The target was a ligand-binding SRPBCC domain-containing protein from Verrucomicrobiota, possibly a single domain of it.

Target sequence: MATRTHILERTTHVPRPLAEVFPFFANARNLERITPPGMGFRIASAHPLDMKRNLMIDYQLRIAGIPLRWRSQIAEWDPPHSFTDVQVTGPYAEWVHRHEFHAEGEHTIMCDVVRYSLPFGVLGNLALPFVKRQLRDIFDYRELAIRCLFSQPTPSQ

Starting nanobody (VHH), numbered sequentially along the chain: QVQLVESGGGLVQAGGSLRLSCAASGSISDDNFMGWYRQAPGKERELVAAITYGGITAYADSVKGRFTISRDNAKNTVYLQMNSLKPEDTAVYYCNFEKSTGGSRYSERDAYWGKGTPVTVSS

Co-folded model of the target and the binder:
């Protein structure tokens, strides 16, 4: 039976100009700052990471207390407008995460679009409610953390 | 239409504690964020803490470990427990309520603000 694909979409309004917002995401180590602390998320790659197409990034994290490793590849890199990371090795059968950034005056509209599927076919679908809850919590935290980091207004009136 | 009423501000000595409250009324949906911003004189307004309806919290680095946000969904009320207060915490604190629209590419949030409650921390 074919594995079912799911979509998660999020829009975050960031009250800072695109020129300030995109560089935060261009530094892969900042992902640690916007991931829930309980996941123990860490970049495992020892070398400096220059964001570019085909870059491989290794992570360590916990899901429900279980440690695991994740490898991502930057499949698309179009600064300051968008980039896409895909899972190479990890807990999903498919994971494609598109990041879009749209300037709106002195603000930035940030859009996350995640296409994912679970391994193990029909058995994977039994875990779907748990996975959806976990992803909701991760992206809720991400949105709030971004707002905390960028909550300072610009000098404009 | 949502109205927000803050309370709990005041004057306190450094090292002291205050508890802010904000009650929301009107057209309340279950899918909302509530939070606290602050603005000191001559400074930019900054997000202090926020909490989702489901209890996911986030904090500014300057207040982590000292401030705790919580909410009572039955009363549509958010609280900010402020411990180990410092003079740099002096500001007007504003309650914020926003409806989360999750899953929308270009969604706008309906944002509502309280009138603010002043907090002064003396040295």
């Amino acid at each position: 039976m074919a594995t079912r694909t799911h979509i998660l979409e999020r829009t975050t309004h960031v009250p800072r100009p695109l020129a300030e917002v995109f560089p935060f995401f261009a530094n892969a180590r900042n992902l640690e700052r916007i991931t829930p602390p309980g996941m123990g998320f860490r970049i495992a790659s020892a070398h400096p990471l220059d964001m570019k197409r085909n870059l491989m990034i290794d992570y360590q994290l916990r899901i429900a207390g279980i440690p695991l490793r994740w490898r991502s590849q930057i499949a698309e890199w179009d600064p300051p407008h968008s980039f896409t990371d895909v899972q190479v090795t990890g807990p999903y059968a498919e994971w494609v995460h598109r990041h879009e950034f749209h300037a709106e005056g002195e603000h930035t509209i940030m859009c996350d679009v995640v296409r994912y599927s679970l391994p193990f076919g029909v058995l994977g679908n039994l875990a779907l409610p748990f996975v959806k809850r976990q992803l909701r919590d991760i992206f809720d935290y991400r949105e709030l953390a971004i707002r905390c980091l960028f909550s300072q207004p610009t000098p404009s009136q | 239409q949502v109205q927000l009423v803050e309370s709990g501000g005041g004057l306190v000595q450094a090292g002291g504690s205050l508890r802010l409250s904000c009650a929301a009324s009107g057209s309340i949906s279950d899918d909302n964020f509530m939070g606290w911003y602050r603005q000191a004189p001559g400074k930019e307004r900054e997000l202090v803490a926020a909490i989702t309806y489901g209890g996911i919290t986030a904090y500014a680095d300057s207040v982590k470990g000292r401030f705790t946000i919580s909410r009572d969904n039955a009363k549509n009320t958010v609280y900010l427990q402020m411990n180990s207060l410092k003079p740099e915490d002096t500001a007007v604190y504003y309650c914020n309520f926003e409806k989360s629209t999750g899953g929308s590419r270009y969604s706008e949030r309906d944002a509502y603000w309280g009138k603010g409650t002043p907090v002064t921390v003396s040295s």

Every structure and every effect on binding described here was predicted by computation, not measured.

## Variant 1: Arg109Lys

The CDR3 substitution Arg109Lys was predicted to diminish binding relative to the starting design. The arginine had formed a salt bridge with target Glu143 while lying against the like-charged target Arg147. With lysine, the binder could not be placed reliably. Since the charge was conserved, arginine's reach or its flat guanidinium group probably mattered.

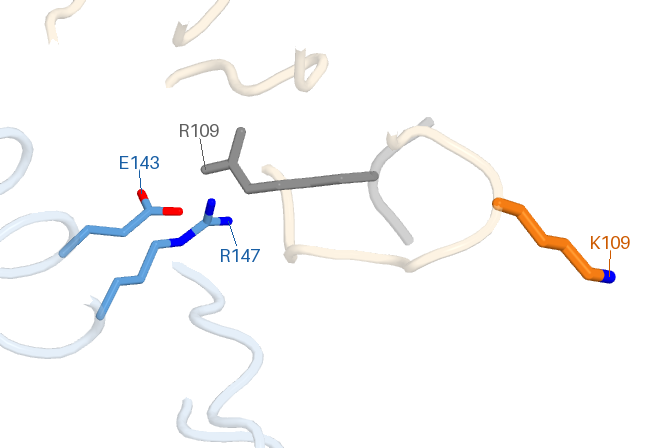
Arg109Lys overlaid on the earlier pose, with the old side chain in gray, the new one in orange, and target Glu143 and Arg147 in blue. Dashes in these pictures mark polar contacts in a single prediction; the description keeps to bonds found in a majority of the models.

## Variant 2: Ile51Phe and Tyr59Gly

Together, Ile51Phe and Tyr59Gly in CDR2 were predicted to be severely damaging. The original residues had only grazed target Leu144 and Cys148, respectively, yet no dependable pose emerged. Added bulk at 51 or a flexible glycine at 59 may have disturbed the nanobody's own structure.

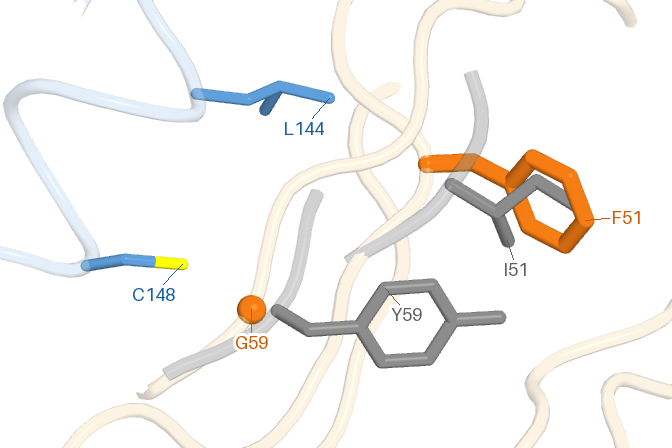
Ile51Phe and Tyr59Gly overlaid on the earlier pose, with target Leu144 and Cys148.

## Variant 3: Tyr59Trp and Ser104Trp

Tyr59Trp in CDR2 and Ser104Trp in CDR3 were predicted to be tolerated, without benefit. Position 59 still brushed target Cys148, while 104 lost its faint contact with target Thr11. The pose shifted, exchanging some packing for a hydrogen bond between binder Glu46 and target Gln152. The starting design remained the running best.

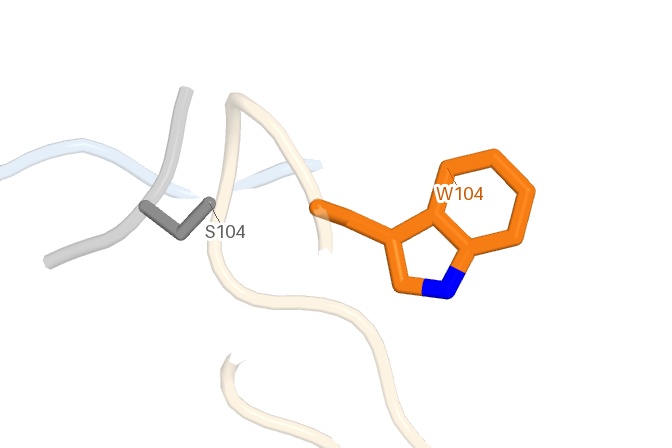
Ser104Trp with the old binder overlaid on the new pose and no target residue close enough to draw.

## Variant 4: Phe33His and Glu98Asp

Predicted binding hardly changed with Phe33His in CDR1 and Glu98Asp in CDR3, and neither was kept. Histidine preserved the packing against target Leu144, though not against Glu143. The shorter aspartate still reached target Arg147 to form a salt bridge, so both replacements retained much of the original chemistry.

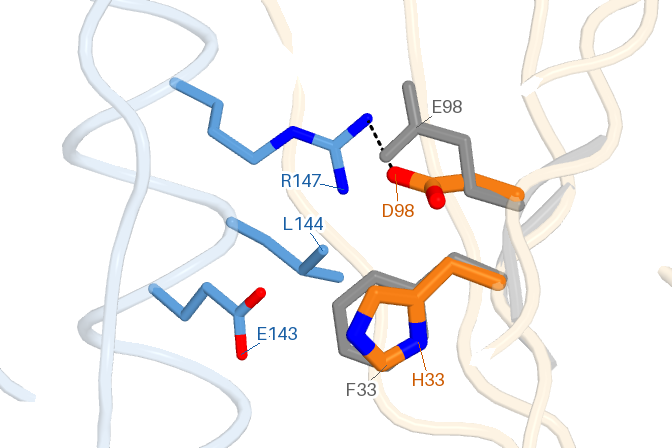
Phe33His and Glu98Asp with target Glu143, Leu144 and Arg147.

## Variant 5: Ile56Val and Tyr106Phe

Ile56Val in CDR2 and Tyr106Phe in CDR3 were predicted to boost binding, and this variant became the running best. The smaller valine still sat against Asp137, Asp140 and Tyr141 on the target's helical surface. Phenylalanine gave up tyrosine's hydrogen bond to target His102 but stayed packed against His102 and Ile109 in the target's strands. These contacts did not explain the gain or reveal which substitution supplied it.

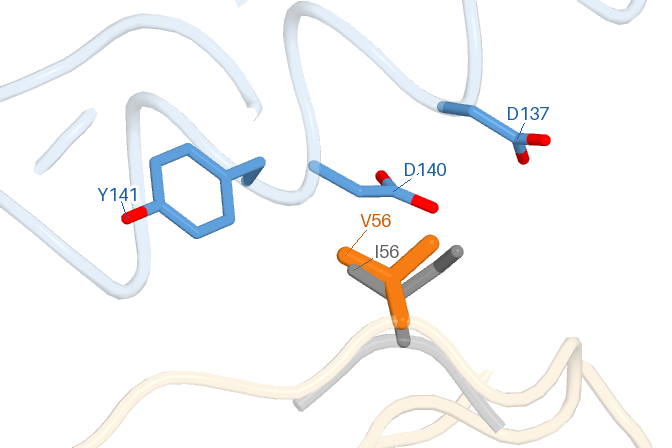
Ile56Val with target Asp137, Asp140 and Tyr141.

## Variant 6: Arg105Tyr and Ser107Ala

With Arg105Tyr and Ser107Ala in CDR3, the binder underperformed the running best in silico. Its Arg105 had formed salt bridges with target Glu9 and Glu100, whereas tyrosine kept only the packing against target Cys111. Position 107 also lost a backbone hydrogen bond to target His13. Removing a positive charge from an acidic patch was a plausible cause, though it was not isolated.

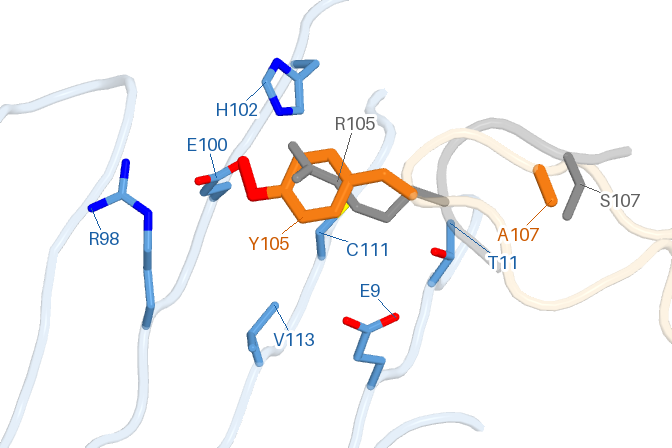
Arg105Tyr and Ser107Ala with target residues including Glu9, Thr11, Glu100 and Cys111.

## Variant 7: Ser100Lys

The single CDR3 substitution Ser100Lys was predicted to be advantageous and joined Val56 and Phe106 in the running best. Neither serine nor lysine made a persistent contact with the target, so direct interactions offered no explanation. An effect on loop shape or overall charge was possible.

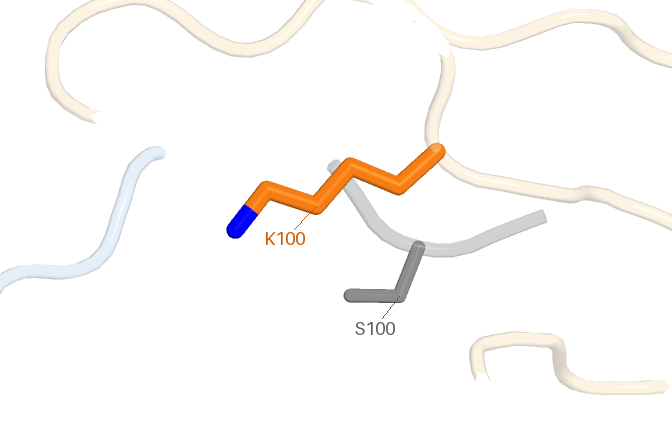
Ser100Lys, with no target residue near enough to show.

## Variant 8: Tyr59Thr and Glu98Ala

Combining Tyr59Thr in CDR2 with Glu98Ala in CDR3 was predicted to destabilize the complex. Position 59 still skimmed target Cys148, but alanine could not form the salt bridge to target Arg147. Binder Arg105 also lost its backbone hydrogen bond to target Thr11, and binder Phe106 left target Ile109 and Cys111. The cost could not be assigned to the salt bridge alone.

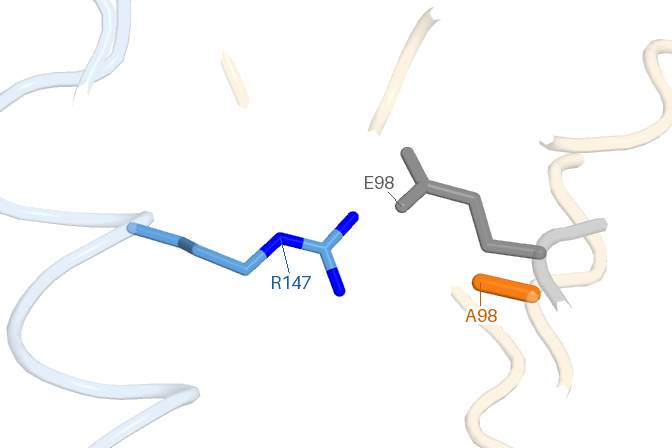
Glu98Ala with target Arg147.

## Variant 9: Ile51Val and Val56Arg

The CDR2 pair Ile51Val and Val56Arg was predicted to diminish binding. Position 51 stayed marginal to the interface. Arginine gained a salt bridge with target Asp137 and reached target Pro36, but no longer rested on target Asp140. Binder Leu47 and Arg105 lost their backbone hydrogen bonds to target Ser151 and Thr11, suggesting that accommodating the long side chain disturbed distant contacts.

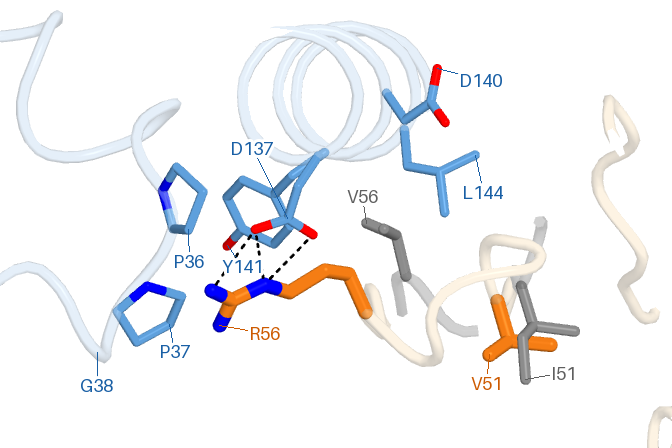
Val56Arg and Ile51Val with target residues including Pro36, Asp137, Asp140, Tyr141 and Leu144.

## Variant 10: Ile51Thr and Arg109Trp

Ile51Thr in CDR2 with Arg109Trp in CDR3 underperformed in silico. Threonine, like isoleucine, scarcely met target Leu144. Tryptophan only grazed target Glu143 and Arg147, and binder Phe106 lost part of its packing. Any relief from removing a positive charge near target Arg147 apparently failed to offset the other changes, including the lost salt bridge to Glu143.

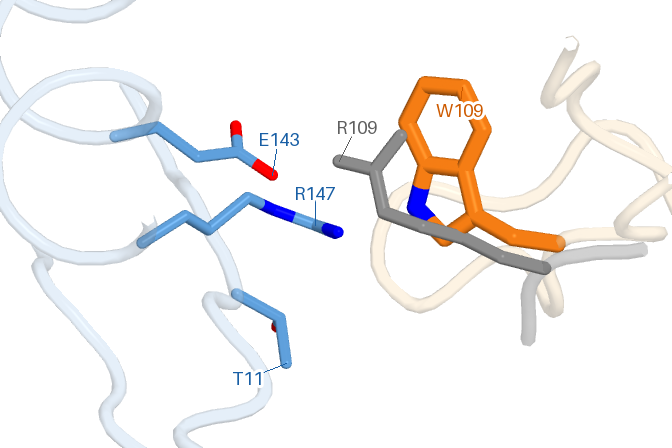
Arg109Trp with target Thr11, Glu143 and Arg147.

## Variant 11: Thr57Ile and Glu98Val

Thr57Ile in CDR2 and Glu98Val in CDR3 were predicted to be tolerated, leaving the running best unchanged. Position 57 remained peripheral, just reaching target Tyr141. Valine made no lasting target contact, so the salt bridge from position 98 to target Arg147 appeared dispensable, at least in this combination.

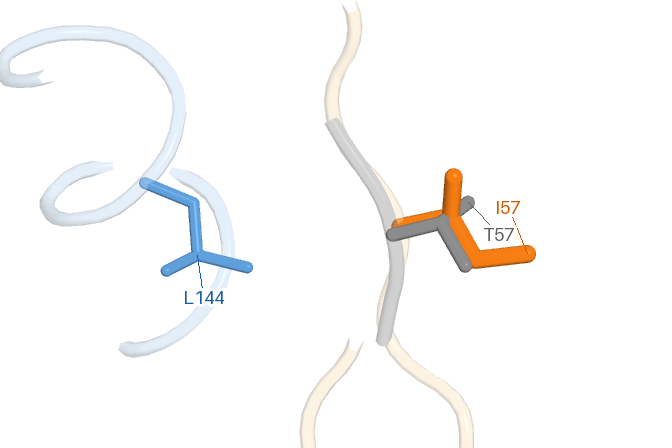
Thr57Ile with target Leu144.

## Variant 12: Phe33Trp and Phe106Asp

A variant carrying Phe33Trp in CDR1 and Phe106Asp in CDR3 roughly matched the running best in silico and was not adopted. In a shifted pose, tryptophan covered target Asp140 and Glu143 as well as Leu144 and Arg147. Aspartate abandoned the packing against target His102, Ile109 and Cys111. Broader contact at one site may have balanced the loss at the other.

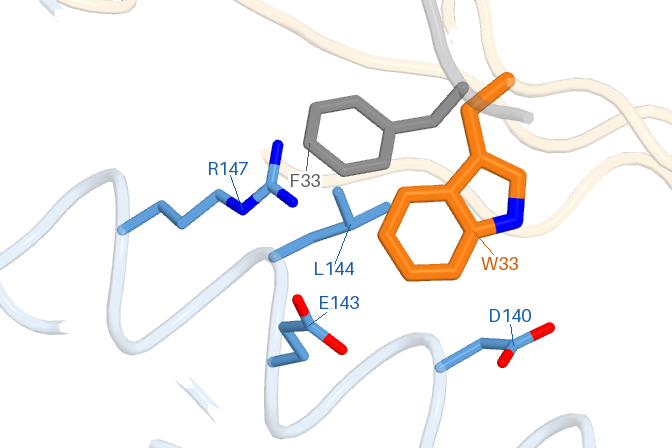
Phe33Trp with target Asp140, Glu143, Leu144 and Arg147.

## Variant 13: Val56Leu and Ser107Asn

Val56Leu in CDR2 and Ser107Asn in CDR3 were predicted to diminish binding sharply. Like arginine before it, leucine exchanged target Asp140 for Pro36, and the backbone hydrogen bonds of binder Leu47 and Arg105 disappeared. Asparagine lay against target Arg10, losing serine's backbone hydrogen bond to target His13. The recurring pattern suggested that position 56 suited a compact, beta-branched side chain.

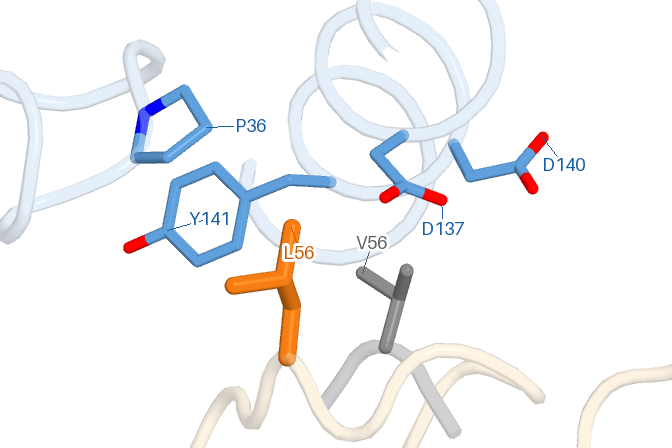
Val56Leu with target Pro36, Asp137, Asp140 and Tyr141.

## Variant 14: Val56Tyr and Glu98Trp

Introducing Val56Tyr in CDR2 and Glu98Trp in CDR3 was predicted to destabilize the complex greatly. Tyrosine likewise touched target Pro36 instead of Asp140. Tryptophan replaced the salt bridge with packing against target Leu144 and Arg147, while the binder's framework Leu47 lost its hold on target Arg147 and Ser151. The large rings may have kept the binder from seating properly.

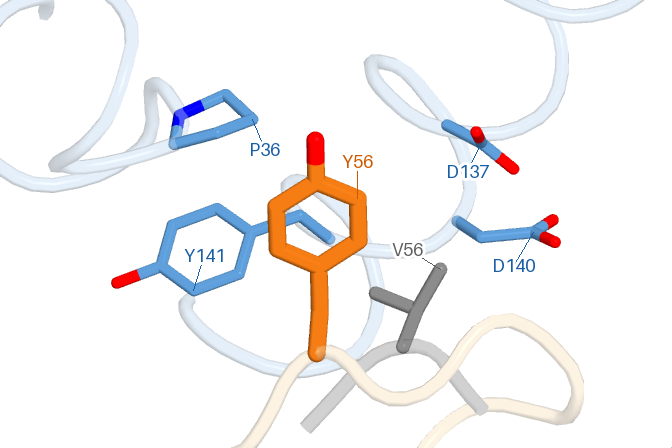
Val56Tyr with target Pro36, Asp137, Asp140 and Tyr141.

## Variant 15: Thr52Tyr and Ala58Val

The CDR2 substitutions Thr52Tyr and Ala58Val underperformed by a wide margin in silico. Threonine had fitted against target Asp140 and Leu144, and alanine against target Tyr141 and Leu144. The variant had no trustworthy pose, so its contacts were unknown, but crowding around target Leu144 was a reasonable inference.

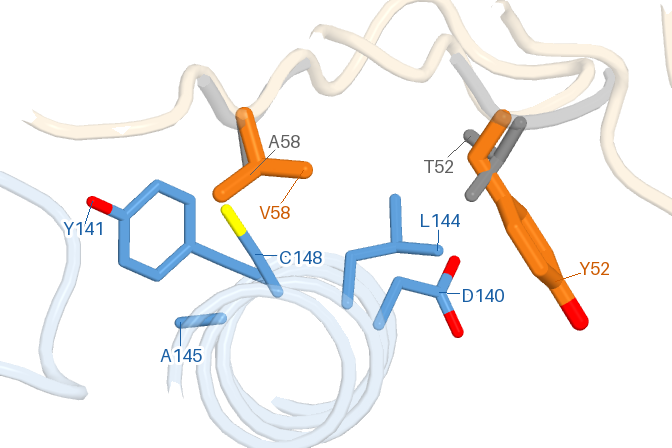
Thr52Tyr and Ala58Val with target Asp140, Tyr141, Leu144, Ala145 and Cys148.

## Variant 16: Ala50Phe and Arg109Gly

Ala50Phe in CDR2 with Arg109Gly in CDR3 was predicted to be highly damaging, and the binder's placement became uncertain. Alanine's methyl group had rested against target Leu144, where a phenyl ring might not fit. Glycine removed the side chain that paired with target Glu143. Either change could have been responsible.

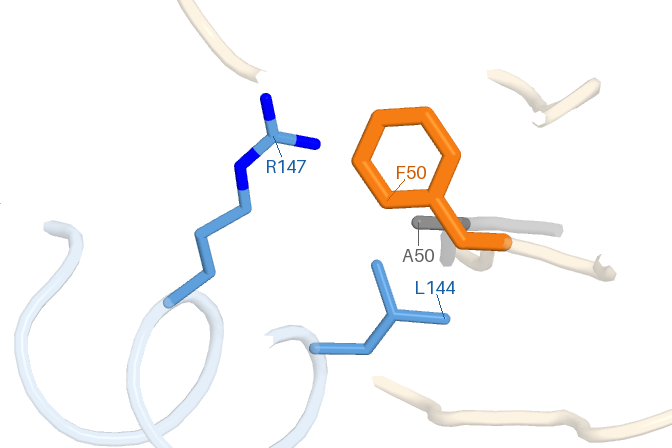
Ala50Phe with target Leu144 and Arg147.

## Variant 17: Ser104Gly and Glu108Pro

Ser104Gly and Glu108Pro in CDR3 were predicted to stabilize the complex, and both entered the running best. Neither position engaged the target consistently before or after, leaving the gain unexplained by contacts. Glycine permits unusual backbone angles and proline restricts them, so the pair may have favored a loop shape suited to the target.

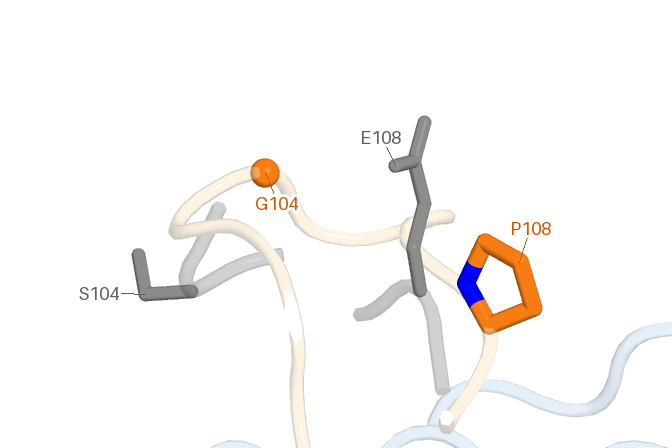
Ser104Gly and Glu108Pro with the old binder overlaid on the new pose and no target residue close enough to draw.

## Variant 18: Glu98Leu and Arg109Ala

Glu98Leu and Arg109Ala in CDR3 were predicted to diminish binding greatly. They removed the salt bridges to target Arg147 and Glu143, respectively, and no reliable pose remained. Because valine had been tolerated at 98, while even lysine had been unfavorable at 109, loss of the arginine was the likelier cause.

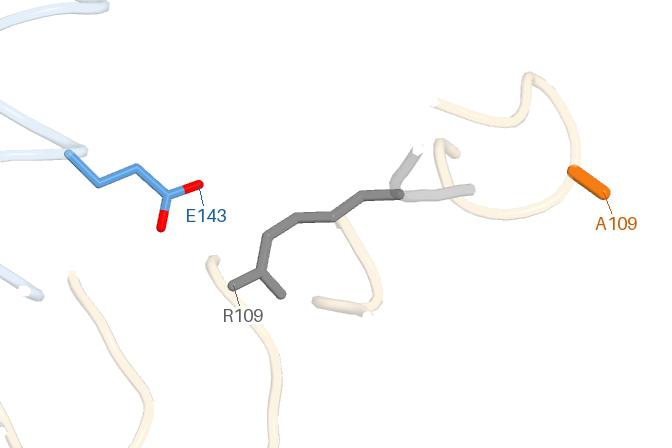
Arg109Ala overlaid on the earlier pose, with target Glu143.

## The final design and the target's preferences

Variant 17 was the overall best, carrying Ile56Val, Ser100Lys, Ser104Gly, Tyr106Phe and Glu108Pro. It far outperformed the starting design in silico, and its interface was modelled with confidence.

Final sequence: QVQLVESGGGLVQAGGSLRLSCAASGSISDDNFMGWYRQAPGKERELVAAITYGGVTAYADSVKGRFTISRDNAKNTVYLQMNSLKPEDTAVYYCNFEKKTGGGRFSPRDAYWGKGTPVTVSS

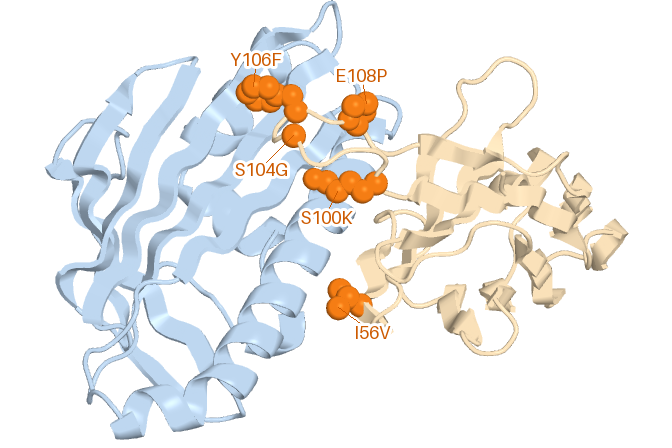
The final complex, with the target in pale blue, the binder in pale orange and the side chains that differ from the start as orange spheres.

The predictions favored a close fit around target Leu144, made by the binder's small Ala50, Thr52 and Ala58 and a ring at position 33. Beside them, compact Val56 met target Asp137, Asp140 and Tyr141, while framework Leu47 lay against target Arg147 and Cys148 and made backbone hydrogen bonds to Ser151 and Gln152.

In CDR3, they favored arginine at 109 facing target Glu143 and, less certainly, arginine at 105 facing target Glu9 and Glu100. The binder's Glu98 salt bridge and Phe106 packing could each be lost in certain combinations. Lys100 and the Gly104 and Pro108 pair were predicted to help without steady target contacts.

The changes to avoid, according to these predictions, were replacing binder Arg109, enlarging positions 50, 52 or 58, and placing arginine, leucine or tyrosine at 56. Replacing binder Ile51 or removing the aromatic ring at 59 also warranted caution. Only the warning about Arg109 rested on an isolated substitution; the others came from paired changes.